User: What kind of surface does this nanobody cover on its target, the ribonuclease VapC from Bifidobacteriaceae?

Target sequence: MIVLDTNVVSEIISRPKPNEAVRDWIISQPLTDMYLTSITVAELLFGVALLDESRKKQRIKQAVSACIETFRNRTIPFDSRAAPHYAVIVAARQRMGNRIGPQDAMIAAIARSRGMAVATRNVRDFEGTGVELINPWERPRSG

Starting nanobody: EVQLVESGGGLVQAGGSLRLSCVASGITEISFFMAWYRQPPGNERDWVATIWNVGTVYADSVKGRFTVSRDNAKNTLYLQMNSLEPEDTATYYCWDLIRKIWGQGTLVTVSS

Predicted structure:
Amino acid sequence: MIVLDTNVVSEIISRPKPNEAVRDWIISQPLTDMYLTSITVAELLFGVALLDESRKKQRIKQAVSACIETFRNRTIPFDSRAAPHYAVIVAARQRMGNRIGPQDAMIAAIARSRGMAVATRNVRDFEGTGVELINPWERPRSG
Amino acid sequence: EVQLVESGGGLVQAGGSLRLSCVASGITEISFFMAWYRQPPGNERDWVATIWNVGTVYADSVKGRFTVSRDNAKNTLYLQMNSLEPEDTATYYCWDLIRKIWGQGTLVTVSS
Repeated sequence: MIVLDTNVVSEIISRPKPNEAVRDWIISQPLTDMYLTSITVAELLFGVALLDESRKKQRIKQAVSACIETFRNRTIPFDSRAAPHYAVIVAARQRMGNRIGPQDAMIAAIARSRGMAVATRNVRDFEGTGVELINPWERPRSG
Repeated sequence: EVQLVESGGGLVQAGGSLRLSCVASGITEISFFMAWYRQPPGNERDWVATIWNVGTVYADSVKGRFTVSRDNAKNTLYLQMNSLEPEDTATYYCWDLIRKIWGQGTLVTVSS
């Protein structure tokens, strides 16, 4: 069970030619094993809202809408189950002198509360959160 | 140039069935992330179904009646529509979410 961070989703749905390693990784995952968070949905919609009216905006808006509908029943909200994990994560990162952004902390908290991994390009943003991390851009090989 | 062309639309009585096809040209393989949309007369395009590799999800209004499938050897996406209702009357479009291209659409008219 894997939560997709915003940068993974954006790579697939917003780029003209998605990175090949990310594409291959996404294809290898059963759709039923992949989840979004309400945080990622908000970030995708915000990104669309910032675009000036153009054909590019309409294409991206359509791709975001298709993604939201596809994950309608697999989008996890930030709720009271995630709240204690958020507190632990943010406090731990603050004590280390390495603050975590609120959006990333909420995504990590959601994933941690459900025993899920997080797929992200920026694994450093999630270090020390207690969440298993997968970087689809960089797949280490066991020998 | 990549193009998507839908076919199989037409006039059908309520309770009937149709099979729509979306054929891709200019590529060797349709995208893993494809969708069907429909636009009822005088309305906006509505999402119908998504296929992600082999996984499928459906709008509540068509669940149990419509089935999406793909044939990669033919570069074709299918929409099997059963138990058609007058509310299913629309122009149906296939959408390649990766390449961000629409097909031209095929009209389905369901008469009571």

Model: It covers a largely helical surface with a hydrophobic patch and charged edges. On the target, one side is formed by I12, I13, I26, I27 and L31, and the other by a helix carrying R59, Q62, A63, A66, E69 and T70, with R72 in the loop beyond.

In the starting nanobody, F32 of CDR1, W52 of CDR2 and L97 of CDR3 lie against the hydrophobic patch. Its Y37 and T50 hydrogen-bond to target Q62 and T70, and its D60 forms a salt bridge with target R72. Numbering is sequential along each chain and follows no antibody scheme.

All the structures and binding outcomes here are computed estimates, and none has been measured. Each variant is compared with its parent, the best design up to that point.

User: Does W52→M damage binding to the target?

Model: No, predicted binding improves greatly. In CDR2, the tryptophan rests on target I26, L31, M34 and F71, while methionine keeps only L31 and M34. Its neighbors, however, gain a hold: binder N53 hydrogen-bonds to the backbone of target I27, and binder V54 touches P30 and makes a backbone-to-backbone hydrogen bond with L31. A slimmer, more flexible side chain may let the loop settle closer. This variant becomes the parent.

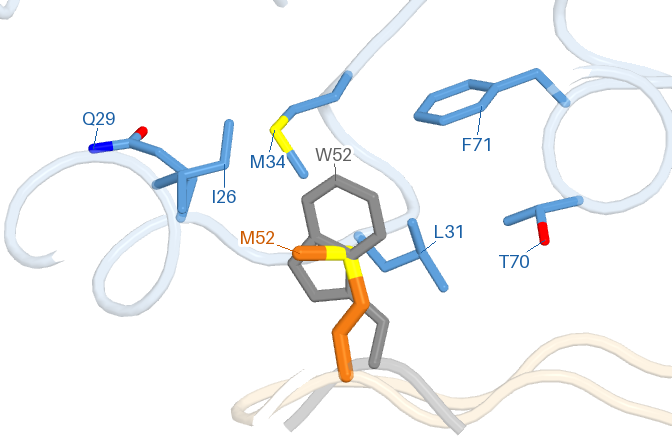
W52→M, with the old side chain in gray, the new one in orange and target residues, including I26, L31, M34 and F71, in blue. Throughout, dashed lines are the polar contacts of just the one model drawn; the discussion ignores those that don't recur across predictions.

User: What would you expect L97→T to do to the strength of binding, if anything?

Model: Probably weaken it a great deal. The CDR3 leucine sits against target I13 and A63. The shorter, more polar threonine only grazes I12, and the nanobody adopts a different pose. In this parent, the leucine's hydrophobic contact may help hold the orientation, so it stays.

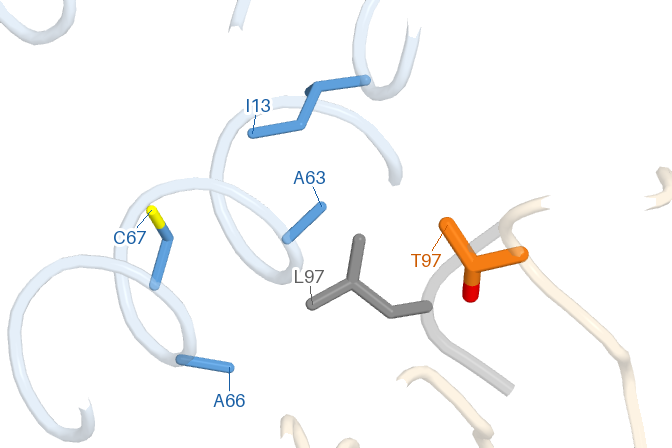
L97→T beside target I13, A63, A66 and C67.

User: Is the L97→R variant a weaker or stronger partner for the target?

Model: Much weaker, by prediction. The leucine's contacts with target I13 and A63 give way to a complex that cannot be placed reliably. A long, charged side chain is plausibly a poor match for that nonpolar spot.

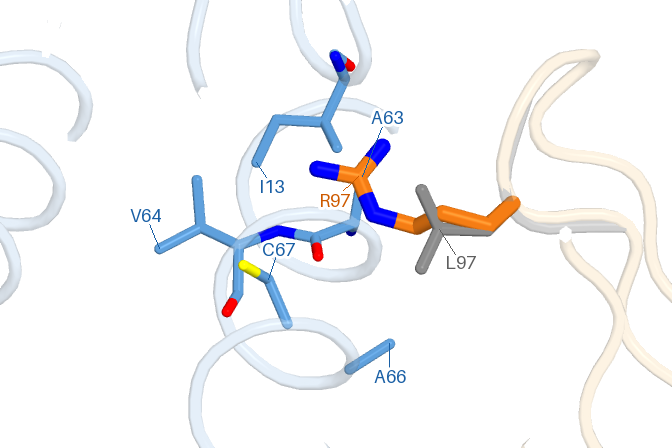
L97→R laid onto the parent's pose, near target I13, A63, V64, A66 and C67.

User: True or false: the V54→I variant binds less tightly than the parent.

Model: True, it is predicted to bind far less tightly. The CDR2 valine touches target P30 while its backbone pairs with that of L31. Isoleucine adds just one carbon, yet no dependable pose emerges. There may be little spare room where the two backbones meet, though that is an inference.

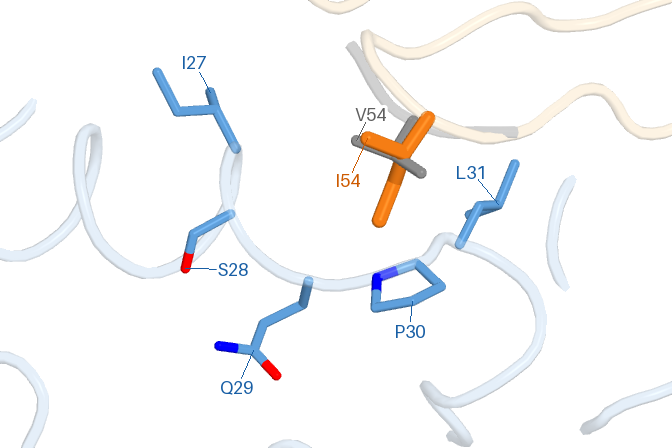
V54→I superimposed on the parent's pose, with target I27, Q29, P30 and L31.

User: Where does the G55→F variant stand relative to the parent?

Model: Far behind it in the predictions. This CDR2 glycine only brushes target L31, and with phenylalanine the binding mode becomes uncertain. Although an aromatic ring might seem a natural partner for leucine, it may be too large here, or it may disturb the shape of the loop.

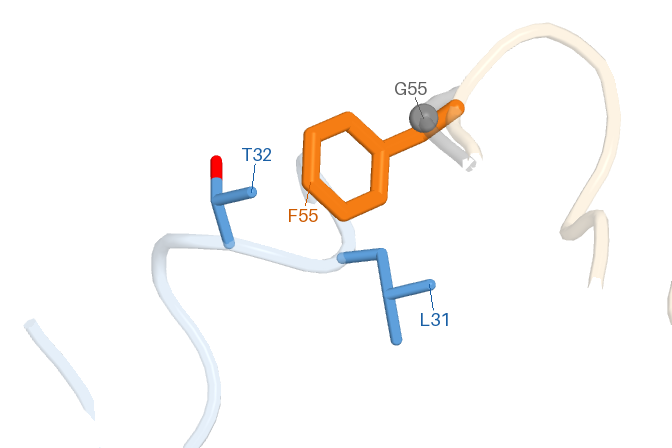
G55→F placed on the parent's pose, next to target L31 and T32.

User: Does F33→M/V57→I/K100→I push affinity up or down?

Model: Neither, as modelled. In CDR1, F33 lightly touches target I12, I13 and T70, and methionine finds no lasting contact. In CDR2, isoleucine at 57 keeps target L31 but trades T70 for R74. In CDR3, isoleucine at 100 loses the lysine's hydrogen bond to the target I13 backbone and lies against R59, Q62 and A63.

Elsewhere, binder D60 gains a hydrogen bond to target N73, while binder N53 loses its bond to I27. Gains and losses may cancel, but the three mutations cannot be judged separately. None is carried forward.

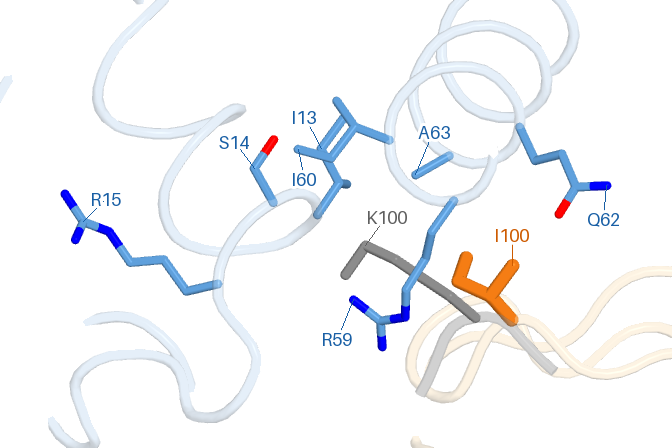
K100→I among target I13, R59, Q62 and A63.

User: Assess whether T50→V damages binding.

Model: It does, and predicted binding suffers badly. The CDR2 threonine both touches target T70 and hydrogen-bonds to it, whereas the valine variant has no trustworthy pose. Valine is almost the same shape, with a methyl in place of the hydroxyl, which points to the hydrogen bond as the important feature.

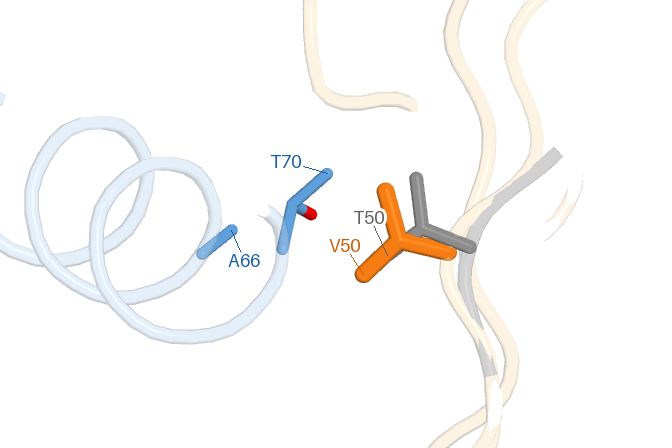
V50 of the T50→V variant laid onto the parent's pose, by target A66 and T70.

User: What effect would you expect from V54→S?

Model: Probably little or none on binding. Like valine, serine touches target P30, and it hydrogen-bonds to the backbone at Q29 and L31. Meanwhile, binder N53 loses its bond to target I27, and binder F32 and M52 lose contact with I26 and M34, respectively. Taken with the isoleucine result, this suggests that small size matters more than hydrophobicity at 54. The parent keeps valine.

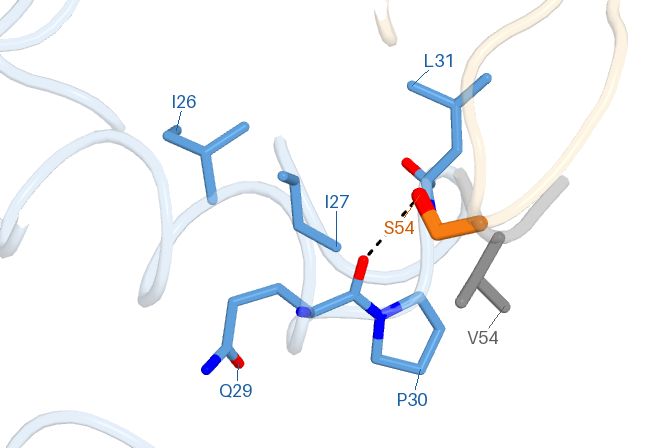
V54→S alongside target Q29, P30 and L31.

User: Is the R99→L variant a weaker or stronger partner?

Model: Stronger, the predictions suggest. Neither arginine nor leucine at this CDR3 position makes steady contact with the target. Nearby, binder F33 takes up contact with target I13 as binder L97 gives it up. The contacts do not really explain the gain, which may come indirectly through the loop's conformation. This variant is the new parent.

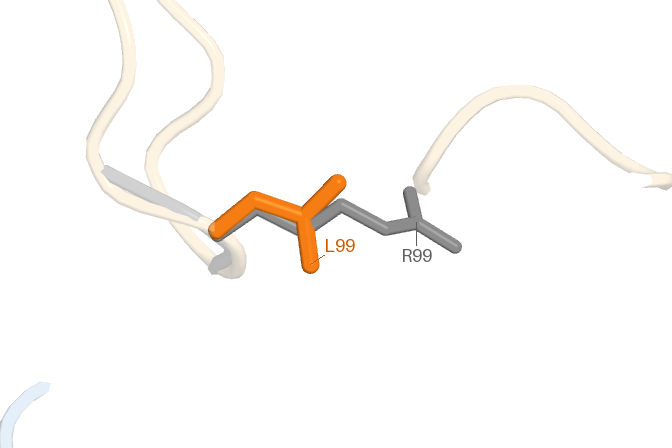
R99→L, with no target residue close enough to be drawn.

User: True or false: the T56→L variant binds less tightly than the parent.

Model: True, its computed binding is weaker. Both side chains at this CDR2 position merely skim target L31, so the extra hydrophobic bulk buys no new contact. The contacts leave the loss unexplained, and threonine stays.

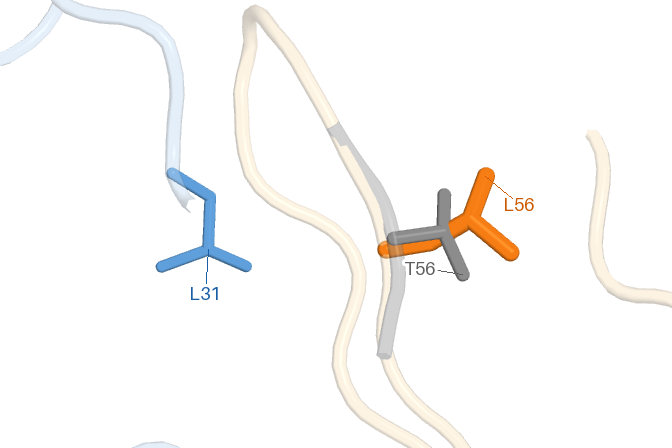
T56→L near target L31.

User: Where does I30→M/G55→D/L97→T stand relative to the parent?

Model: Ahead of it in predicted binding. Position 30 in CDR1 has no steady target contact before or after. Aspartate at 55 turns the glycine's glancing touch into packing against target L31 and a hydrogen bond to its backbone. Threonine at 97 sits on target I13 and A63, whereas this parent's leucine sits on A66.

Binder F33 also reaches target C67, and target R72 gains a hydrogen bond from the backbone of binder Y58 and a salt bridge with D60. A few contacts go, including those of binder M52 with M34 and V54 with P30.

No one mutation can take the credit. L97→T alone fares very poorly in an earlier parent, so its effect seems to depend on the surrounding sequence. All three are carried forward in the new parent.

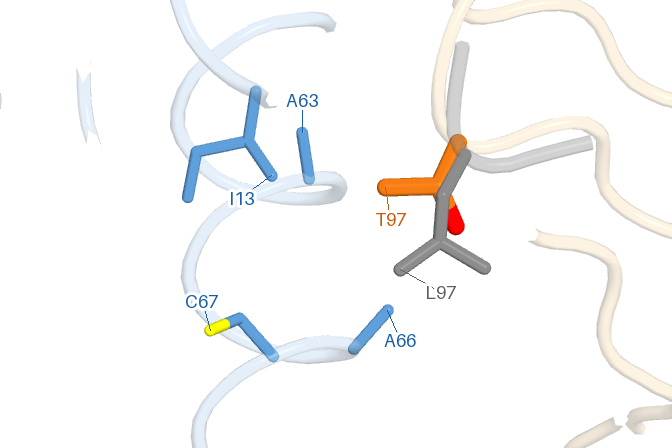
L97→T within the triple variant, with target I13, A63, A66 and C67.

User: Does T97→Y move affinity up or down?

Model: Sharply down, in the model. Tyrosine leaves the threonine's site on target I13 and A63, lies against A66, and hydrogen-bonds to the A66 backbone and to T70. Binder F33 and M52 pick up some hydrophobic contacts, but F33 loses target C67, and binder W47 and Y58 lose their contacts with R72. The large ring may shift the interface, so new hydrogen bonds need not mean a better fit.

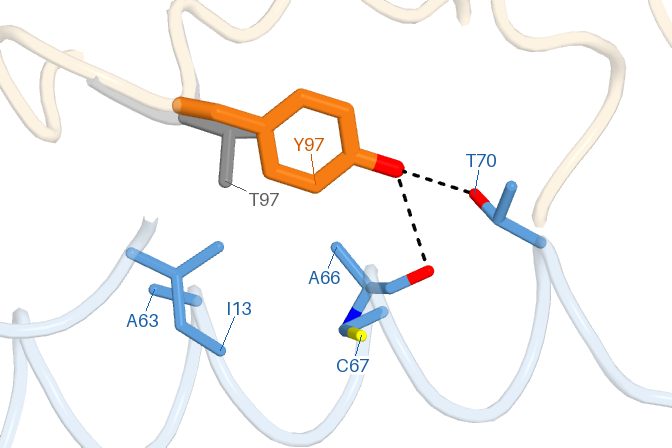
T97→Y with target I13, A63, A66, C67 and T70.

User: Does F33→A damage binding?

Model: Yes, severely, according to the prediction. In this parent, the CDR1 phenylalanine spans target I13, C67 and T70, and with alanine no convincing pose is found. Removing the ring probably leaves a hollow. Methionine is tolerated here in an earlier triple variant, so hydrophobic bulk may matter more than aromaticity.

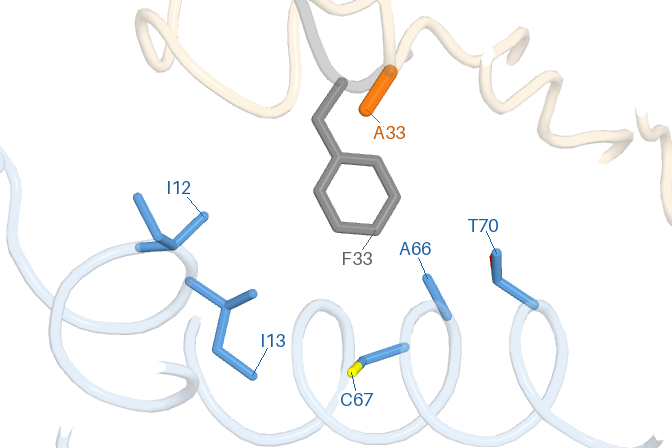
F33→A facing target I12, I13, C67 and T70.

User: What would you expect D55→K to do?

Model: Probably weaken binding by a wide margin. Aspartate touches target L31 and hydrogen-bonds to its backbone, while the lysine variant cannot be positioned with any certainty. Lysine is longer and oppositely charged, and its side chain cannot accept a hydrogen bond. Any of these differences could be responsible.

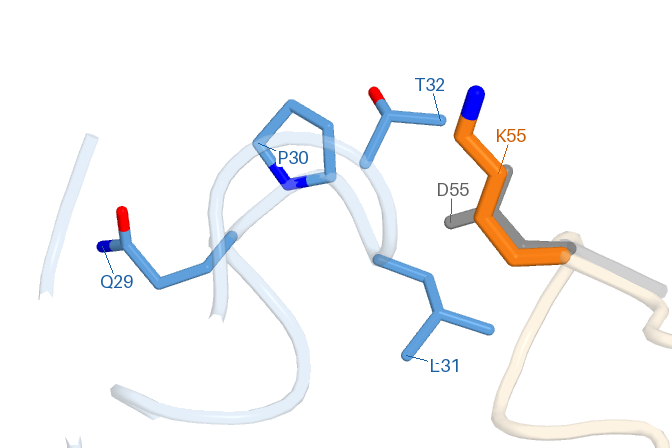
D55→K overlaid on the parent's pose, beside target Q29, P30, L31 and T32.

User: Is the T50→I variant a weaker or stronger partner?

Model: Far weaker, as computed. Isoleucine lacks the hydroxyl that threonine offers target T70, and no reliable complex results. Two hydrophobic replacements in different parents give the same outcome, which strengthens the inference that this hydrogen bond matters.

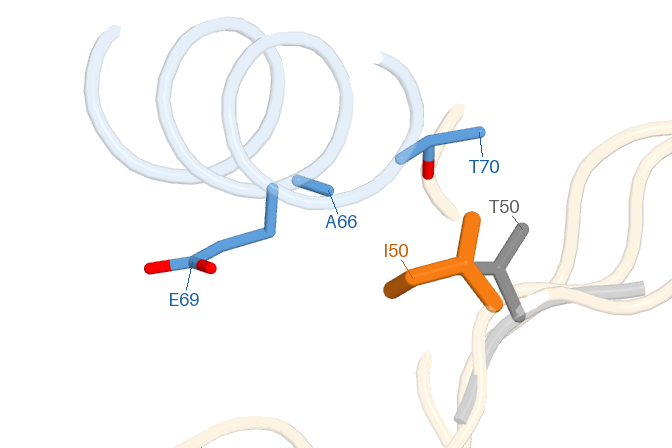
T50→I set onto the parent's pose, near target A66, E69 and T70.

User: True or false: the Y58→F variant binds less tightly than the parent.

Model: False, predicted binding is roughly equal. The CDR2 tyrosine hydrogen-bonds to target R72 through its backbone, and phenylalanine shows no steady contact. Both the tyrosine's hydroxyl and that backbone bond therefore seem dispensable here. With no gain, the parent keeps tyrosine.

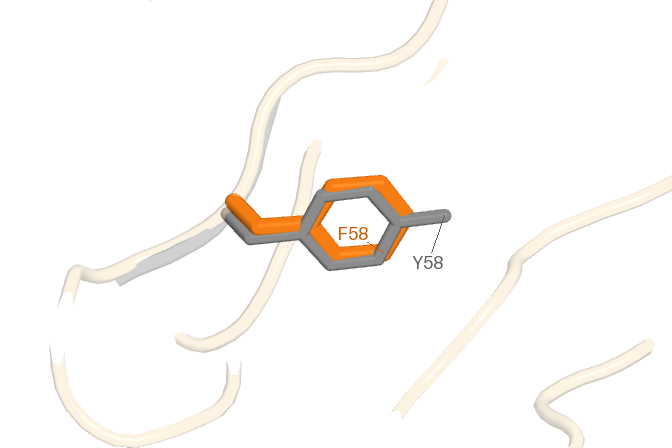
Y58→F, with no target residue near enough to show.

User: Where does E29→Q/D55→T/A59→P stand relative to the parent?

Model: A long way behind in modelled binding. In CDR1, glutamine at 29 loses the glutamate's salt bridge with target R23. In CDR2, proline at 59 loses the alanine's faint touch on target R72. The nanobody takes a different pose, in which threonine at 55 lies on target E69 and T70, away from L31. Losing two polar anchors could explain the move, as could proline's constraint on the backbone, but no mutation is isolated. The parent is unchanged.

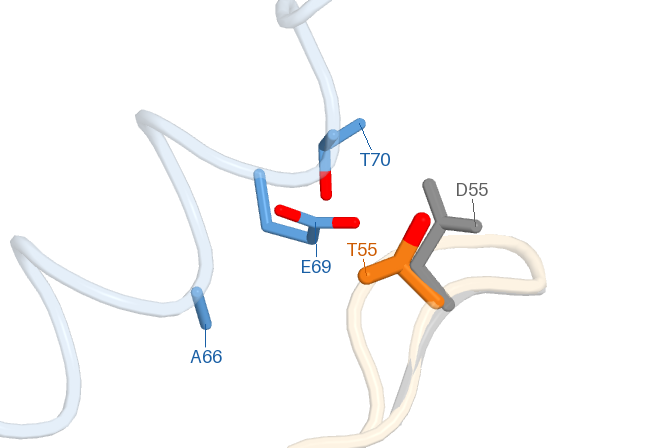
D55→T with the parent laid onto the new pose, by target A66, E69 and T70.

User: Which design comes out best overall?

Model: The one carrying I30→M/W52→M/G55→D/L97→T/R99→L. It is predicted to bind far better than the starting nanobody, and its interface is modelled with confidence.

Final sequence: EVQLVESGGGLVQAGGSLRLSCVASGITEMSFFMAWYRQPPGNERDWVATIMNVDTVYADSVKGRFTVSRDNAKNTLYLQMNSLEPEDTATYYCWDTILKIWGQGTLVTVSS

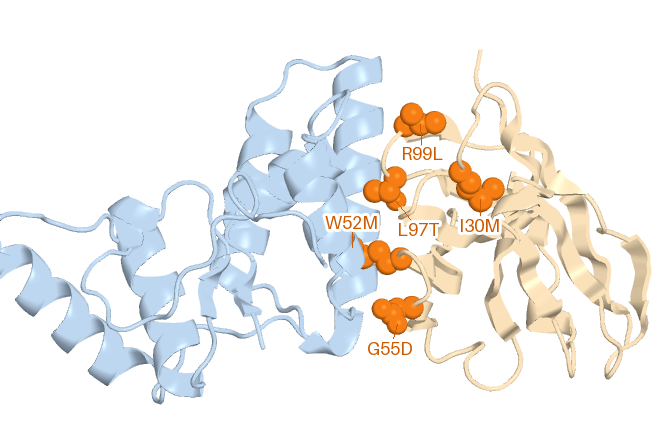
The whole final complex, with the target in pale blue, the nanobody in pale orange and the side chains that differ from the start as orange spheres.

User: What does this target want from a binder?

Model: The predictions favor a hydrophobic center held in place by polar contacts. Binder F32 covers target I12, I26 and I27, and position 33 appears to need a bulky nonpolar residue over I13, C67 and T70. Position 50 favors threonine, with its hydrogen bond to target T70. Along CDR2, the preferences are methionine over tryptophan at 52 and a small residue at 54, and the best design has aspartate at 55 bonding to the target L31 backbone. Position 97 suits leucine or threonine near target I13 and A63, depending on the rest of the sequence, while leucine beats arginine at 99 without steadily touching the target.

Around that center, binder E29 and D60 pair with target R23 and R72, binder Y37, W95 and W102 meet Q62, and binder K100 bonds to the backbone of I13 and R15. None of these is tested alone, so their individual worth is uncertain.

The predictions argue against valine or isoleucine at 50, alanine at 33, isoleucine at 54, phenylalanine or lysine at 55, leucine at 56, and arginine or tyrosine at 97.